Interviewer: What surface does this minibinder cover on its target, a diguanylate cyclase from Nitratiruptor?

Designer: It lies across one face of a helix and a neighbouring loop and strand near the target's C-terminus. The structures and outcomes here are all computed predictions, with no laboratory measurement behind them.

Interviewer: The target sequence is: MGYIYPIIKEKIKEEVRKFECISKRYELPFCLMLIAFDGSEDISQIIVSNTRCADRFAKIDDHYYSLLFFANRPDSHAKVANKILYALEKLYPNSKISIGVACKHNIDADDIISKAIQNVLEAQNSSLNTIVE

The starting binder is: MKITKEELKEKARKVVKKAKKEGLDEEEYYIEMNKLRYEVAKKNAKMSKEEFKEIIQEVIKEYNQ

In silico complex, binder last:
Amino acid sequence: MGYIYPIIKEKIKEEVRKFECISKRYELPFCLMLIAFDGSEDISQIIVSNTRCADRFAKIDDHYYSLLFFANRPDSHAKVANKILYALEKLYPNSKISIGVACKHNIDADDIISKAIQNVLEAQNSSLNTIVE
Amino acid sequence: MKITKEELKEKARKVVKKAKKEGLDEEEYYIEMNKLRYEVAKKNAKMSKEEFKEIIQEVIKEYNQ
């Protein structure tokens, strides 16, 4: 569980830094979403087809995926996360899907990556498919 | 404290009633039900997908009758 922290962080830290810069300059909140999937299928295309042009997707490994997106409305992150979860549950009803979201406007701490990782790990700890934020 | 089946049914009744009263579409209903999933996951991490589905189906059935 703890071993995935440095792998995720290293893969996405530059894109998170870019989003932080844009967010600060334009006062535009953003979110980091981590998606854990226990199946062997590559779900990248399913995630990307449910995203917008400005969103930034990354496949971390066979079981973890990330999405960065700007969220200028209070419910934007919930809509994005639920759209992706719905699509995945429809295609993979027997798979374990866990989503962790951290949004800059909701967090006092500076480390959005650590919070998103904490949240996806919490989601993985349940038998139900959940979104933790 | 773990959530009981009856406590889950009561919370699910509130979601179903809200959905009807406010005319929630499929996406809005899914979002409300996922808030309930999260609450259950926090209180009873071992509840299976099948058990959760069965309880929700019971509530939907009783509401439609």

How do they meet?

Designer: Mostly through the binder's second helix. Its E26, Y30, I31 and N34 face the target helix carrying N82, L85 and Y86, and its R37 forms a salt bridge with target E89. Binder V40 and F52 rest against target L128, while the backbone of binder A45 hydrogen-bonds to target S127. Each step is compared with the incumbent, the best design so far.

Interviewer: What does K42I, in the second helix, do?

Designer: Predicted binding is reduced. The lysine only grazes target E122, and with isoleucine the binder has no reliable modelled placement. Losing a positive charge near that glutamate may matter.

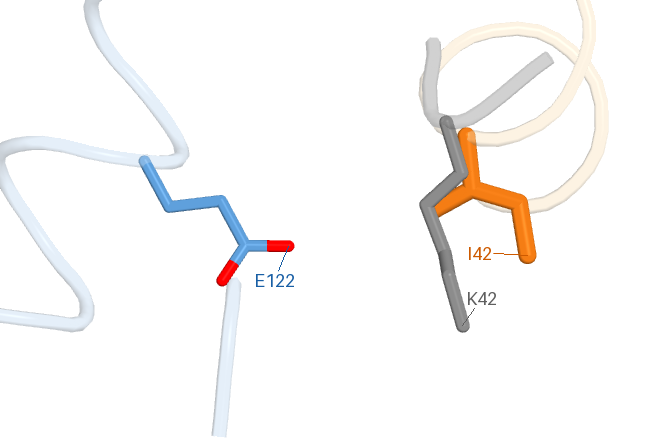
Binder substitution K42I near target E122, with the old side chain gray, the new one orange and target residues blue. Only one of the repeated predictions is pictured each time, with dashes for its possible hydrogen bonds; the text follows the consensus of the predictions, so the two can differ.

Interviewer: And K42L?

Designer: That also reduces predicted binding, again leaving the placement uncertain. Leucine is usually more comfortable in a helix than isoleucine, so the shared problem is more plausibly the swap of charge for a hydrophobic group. The starting binder stays.

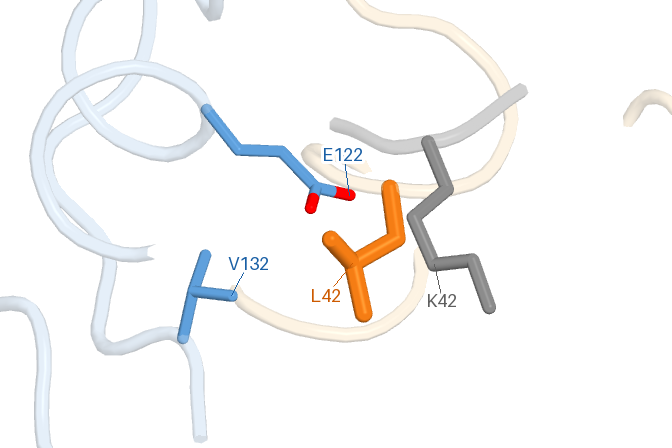
K42L with target E122 and V132.

Interviewer: What about K49Y, in the third helix?

Designer: Predicted binding is reduced. The lysine hydrogen-bonds to target N129 and the backbone of S95. With tyrosine there is no trustworthy arrangement to inspect, though a rigid ring may fit poorly where a flexible chain did.

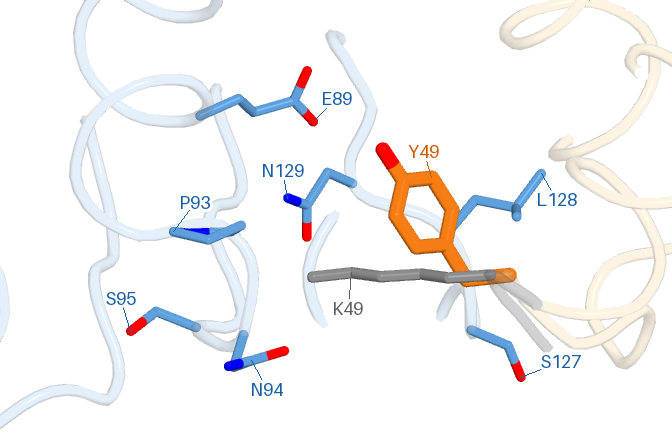
K49Y with target residues including S95, L128 and N129.

Interviewer: How does A41Y, back in the second helix, fare?

Designer: Predicted binding is greatly reduced. The alanine sits just within reach of target S126, L128 and T130, and the tyrosine variant cannot be placed with confidence. I infer that there is too little room for a ring.

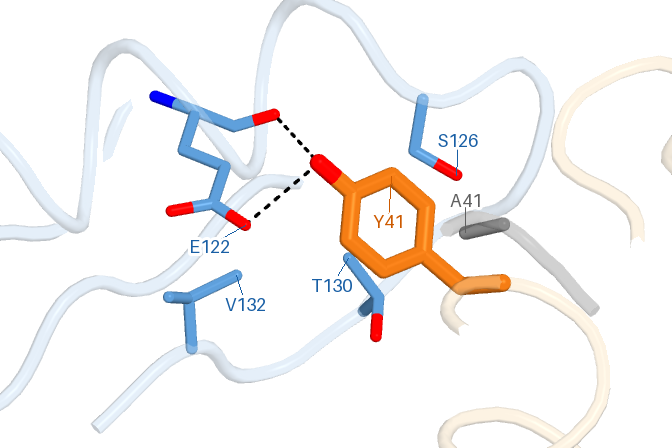
A41Y with target E122, S126, T130 and V132.

Interviewer: And S48P, in the loop before the third helix?

Designer: It improves predicted binding and becomes the incumbent. The serine only brushes target S127 and L128, and proline makes no lasting contact. Elsewhere, binder R37 settles against L128, A41 meets T130, and Y38 hydrogen-bonds to the backbone of E133, while binder K49 loses its bonds to S95 and N129. Proline restricts the backbone, so it may help by shaping the loop.

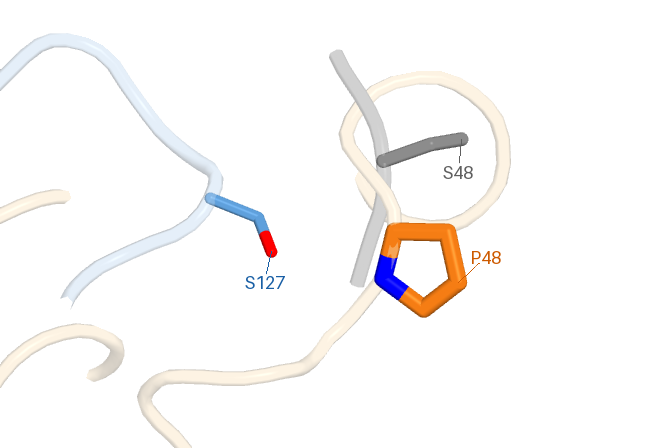
S48P with target S127.

Interviewer: What happens with A45M in the same loop?

Designer: Predicted binding is reduced. Methionine reaches target N125 and keeps the backbone-to-backbone hydrogen bond with S127, but another bond to S127 disappears, as does binder Y38's bond to E133. The longer side chain may nudge the loop out of position.

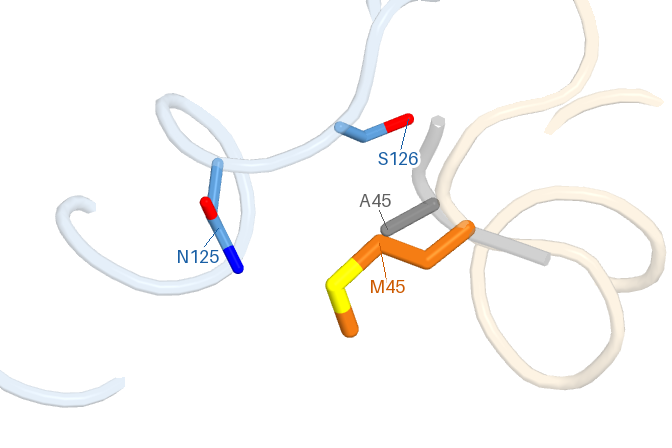
A45M with target N125 and S126.

Interviewer: What of Y38W, in the second helix?

Designer: The substitution reduces predicted binding. Tyrosine lies against target V132 and hydrogen-bonds to the E133 backbone, while its own backbone bonds to T130. Tryptophan exchanges these for contact with T130 and I131, and may be too bulky beside this strand.

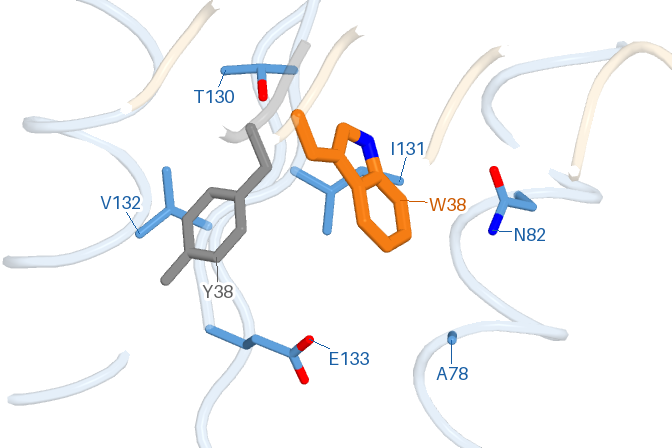
Y38W with target residues including T130, I131, V132 and E133.

Interviewer: And E27F, early in that helix?

Designer: Predicted binding is improved, so F27 is carried forward. The glutamate has no consistent partner, whereas phenylalanine nestles against target N82, K83 and Y86. An aromatic ring suits the tyrosine and the hydrocarbon stretch of the lysine, and probably buries surface that was left open.

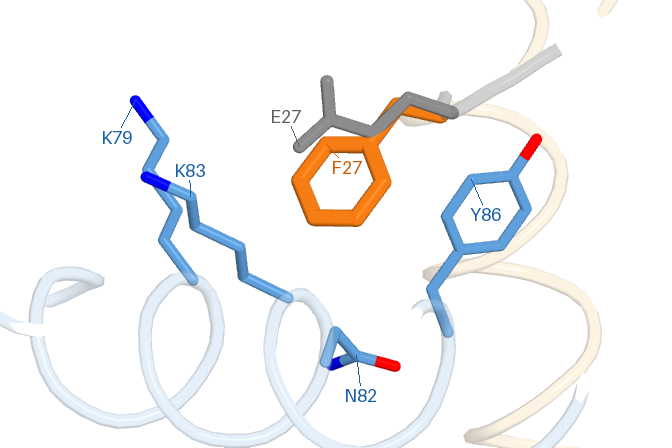
E27F with target K79, N82, K83 and Y86.

Interviewer: What does Y38I do?

Designer: It gives improved predicted binding and joins the incumbent. Isoleucine gives up the tyrosine's contacts and rests on target I131. Binder A41 now reaches L128 and binder E26 gains a salt bridge with K90, though binder M47 loses a backbone bond to S127. Tryptophan also touches I131 and sheds the same hydrogen bonds, so the difference may be that a compact side chain lets the helix seat better.

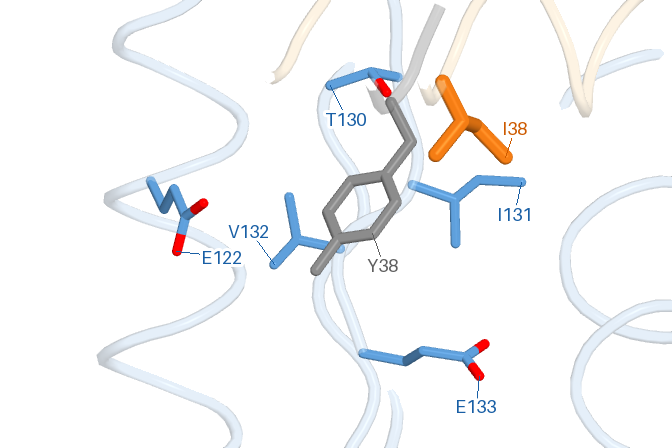
Y38I with target E122 and T130 through E133.

Interviewer: How about its neighbour, R37H?

Designer: Predicted binding is sharply reduced. Histidine still touches target L128 and bonds to the N129 backbone, but the salt bridge with E89 is gone. Binder Y30 also loses contact with L85 and its bond to the Y86 backbone. New contacts, from Y30 to E89 and from binder K46 to N125, do not compensate. Histidine is shorter and mostly neutral, probably a poor substitute opposite a glutamate.

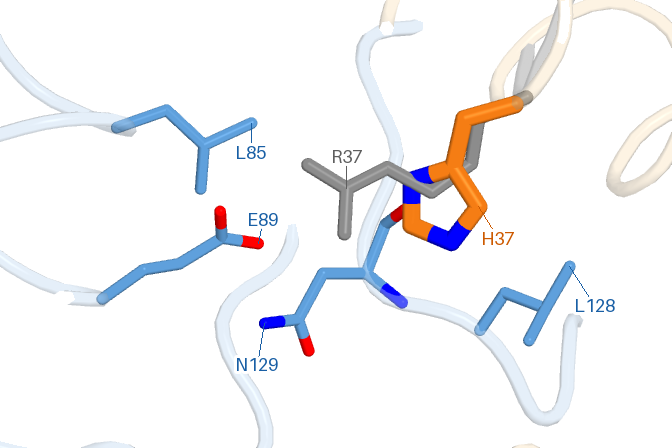
R37H with target L85, E89, L128 and N129.

Interviewer: And A45P+K49M+F52Y, across the loop and third helix?

Designer: Together they improve predicted binding, and all are kept. P45 preserves alanine's backbone bonds to target S127. M49 trades the lysine's current hydrogen bond, to the P93 backbone, for hydrophobic contact with L128, and Y52 leans on L128 as phenylalanine did. A stiffer loop and better cover for that leucine are plausible reasons, but no single substitution can take the credit.

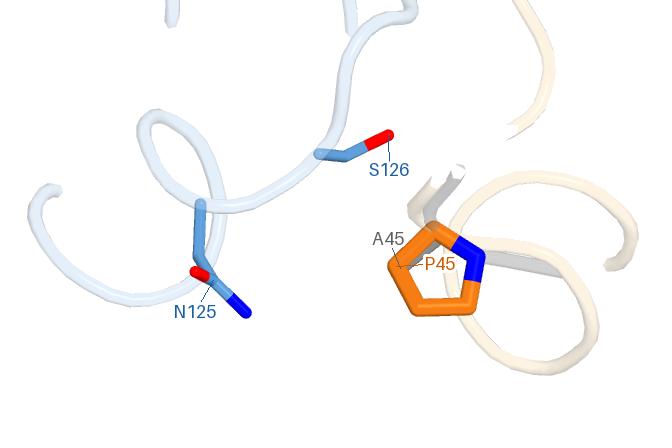
A45P with target N125 and S126.

Interviewer: What does R37H do in this new background?

Designer: Again, predicted binding is greatly reduced. Arginine here pairs with target E89, lies along L128 and bonds to the N129 backbone, tying the target's helix and loop to one binder residue. With histidine, the modelled complex is too uncertain to read.

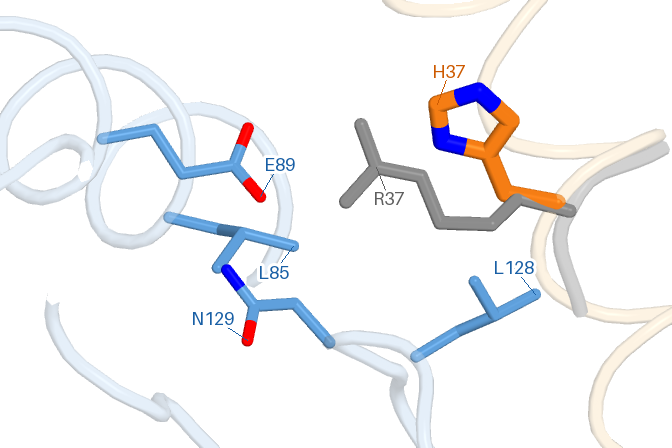
R37H in the updated binder, with target L85, E89, L128 and N129.

Interviewer: What about E50Y, in the third helix?

Designer: Predicted binding is essentially unchanged, and the incumbent stands. Glutamate only skims target N94, and tyrosine finds no stable partner, so this position seems to lie outside the working interface.

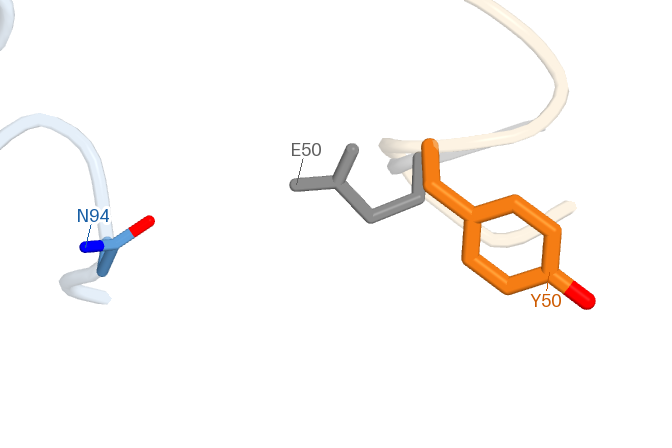
E50Y with target N94.

Interviewer: And E26Q+R37T+K46V?

Designer: The combination leaves predicted binding much reduced. Q26 keeps glutamate's contacts with target Y86, and loop residue 46 remains marginal. T37 retains L128 but loses E89 and N129, while binder Y30 loses its bond to the Y86 backbone. Given the histidine results, I suspect the missing arginine, although this step cannot separate the substitutions.

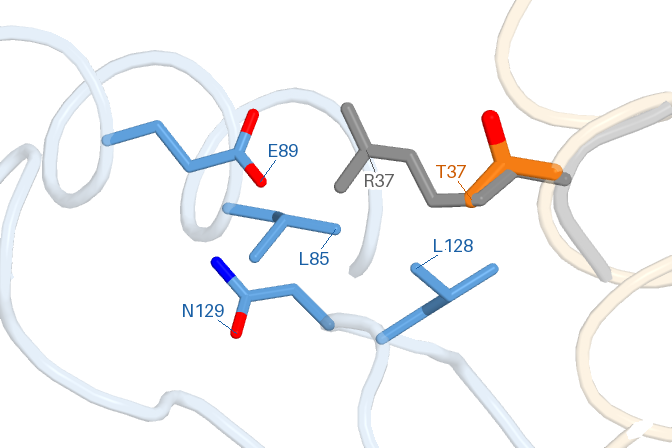
R37T with target L85, E89, L128 and N129.

Interviewer: What does E26A do alone?

Designer: It leaves predicted binding about unchanged and is not adopted. Glutamate hydrogen-bonds to target Y86 and lies against it, while alanine hardly reaches it. Those contacts apparently add little, perhaps because binder F27 and Y30 already cover that tyrosine.

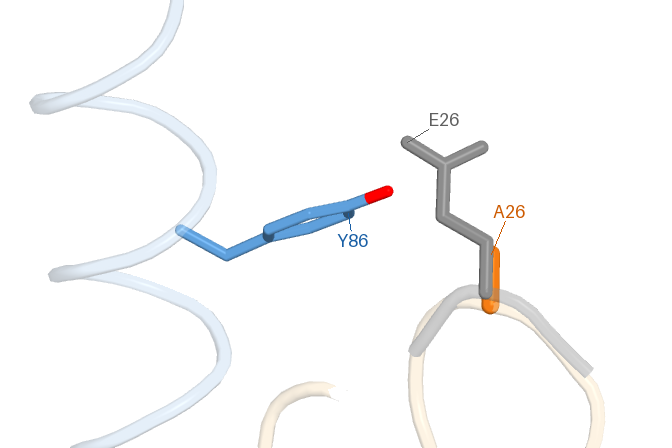
E26A with target Y86.

Interviewer: And F27L+A41Y+K46T?

Designer: Predicted binding is reduced by a wide margin. L27 loses target Y86 and only brushes N82 and K83. Y41 meets S126 instead of L128 and T130, and T46 stays peripheral. Binder M47 regains its bond to S127, but I38 loses I131 and Y30 loses its bond to the Y86 backbone. A41Y is harmful alone in the starting binder, so crowding is a likely contributor, and the missing ring at 27 may add to it.

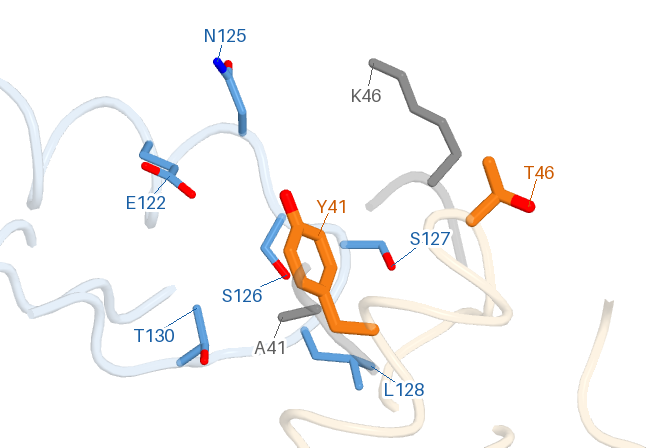
A41Y and K46T with target E122, N125 through L128, and T130.

Interviewer: Which design comes out best overall?

Designer: The one carrying E27F+Y38I+A45P+S48P+K49M+F52Y. Its modelled interface is confident, and its predicted binding is greatly improved over the start.

Its sequence is: MKITKEELKEKARKVVKKAKKEGLDEFEYYIEMNKLRIEVAKKNPKMPMEEYKEIIQEVIKEYNQ

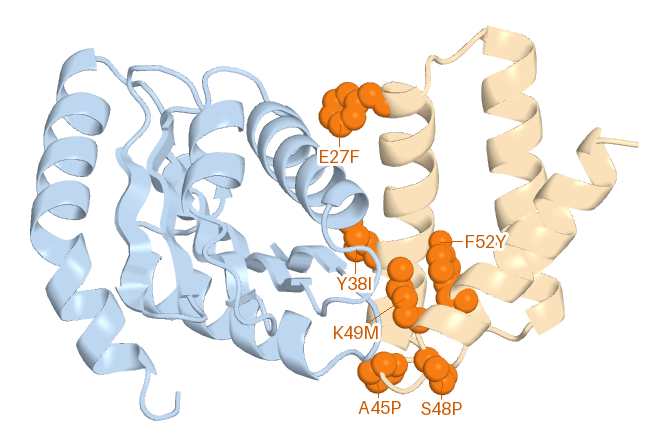
The final complex, with the target pale blue, the binder pale orange and the side chains that differ from the start as orange spheres.

Interviewer: So what does this target want from a binder?

Designer: The predictions favor aromatic residues at binder positions 27 and 30, covering the target helix around N82 and Y86, with I31 and N34 alongside. They favor arginine at 37, long and charged enough to pair with target E89 while lying on L128. That leucine is also surrounded by binder V40, A41, M49 and Y52. Position 38 does best with compact isoleucine against target I131, and 41 with its small alanine. Proline is favored at 48 and compatible at 45, where the backbone holds target S127.

They argue against replacing R37, putting tryptophan at 38, tyrosine at 41 or 49, or methionine at 45, and swapping K42 for isoleucine or leucine. Positions 26 and 50 look more forgiving.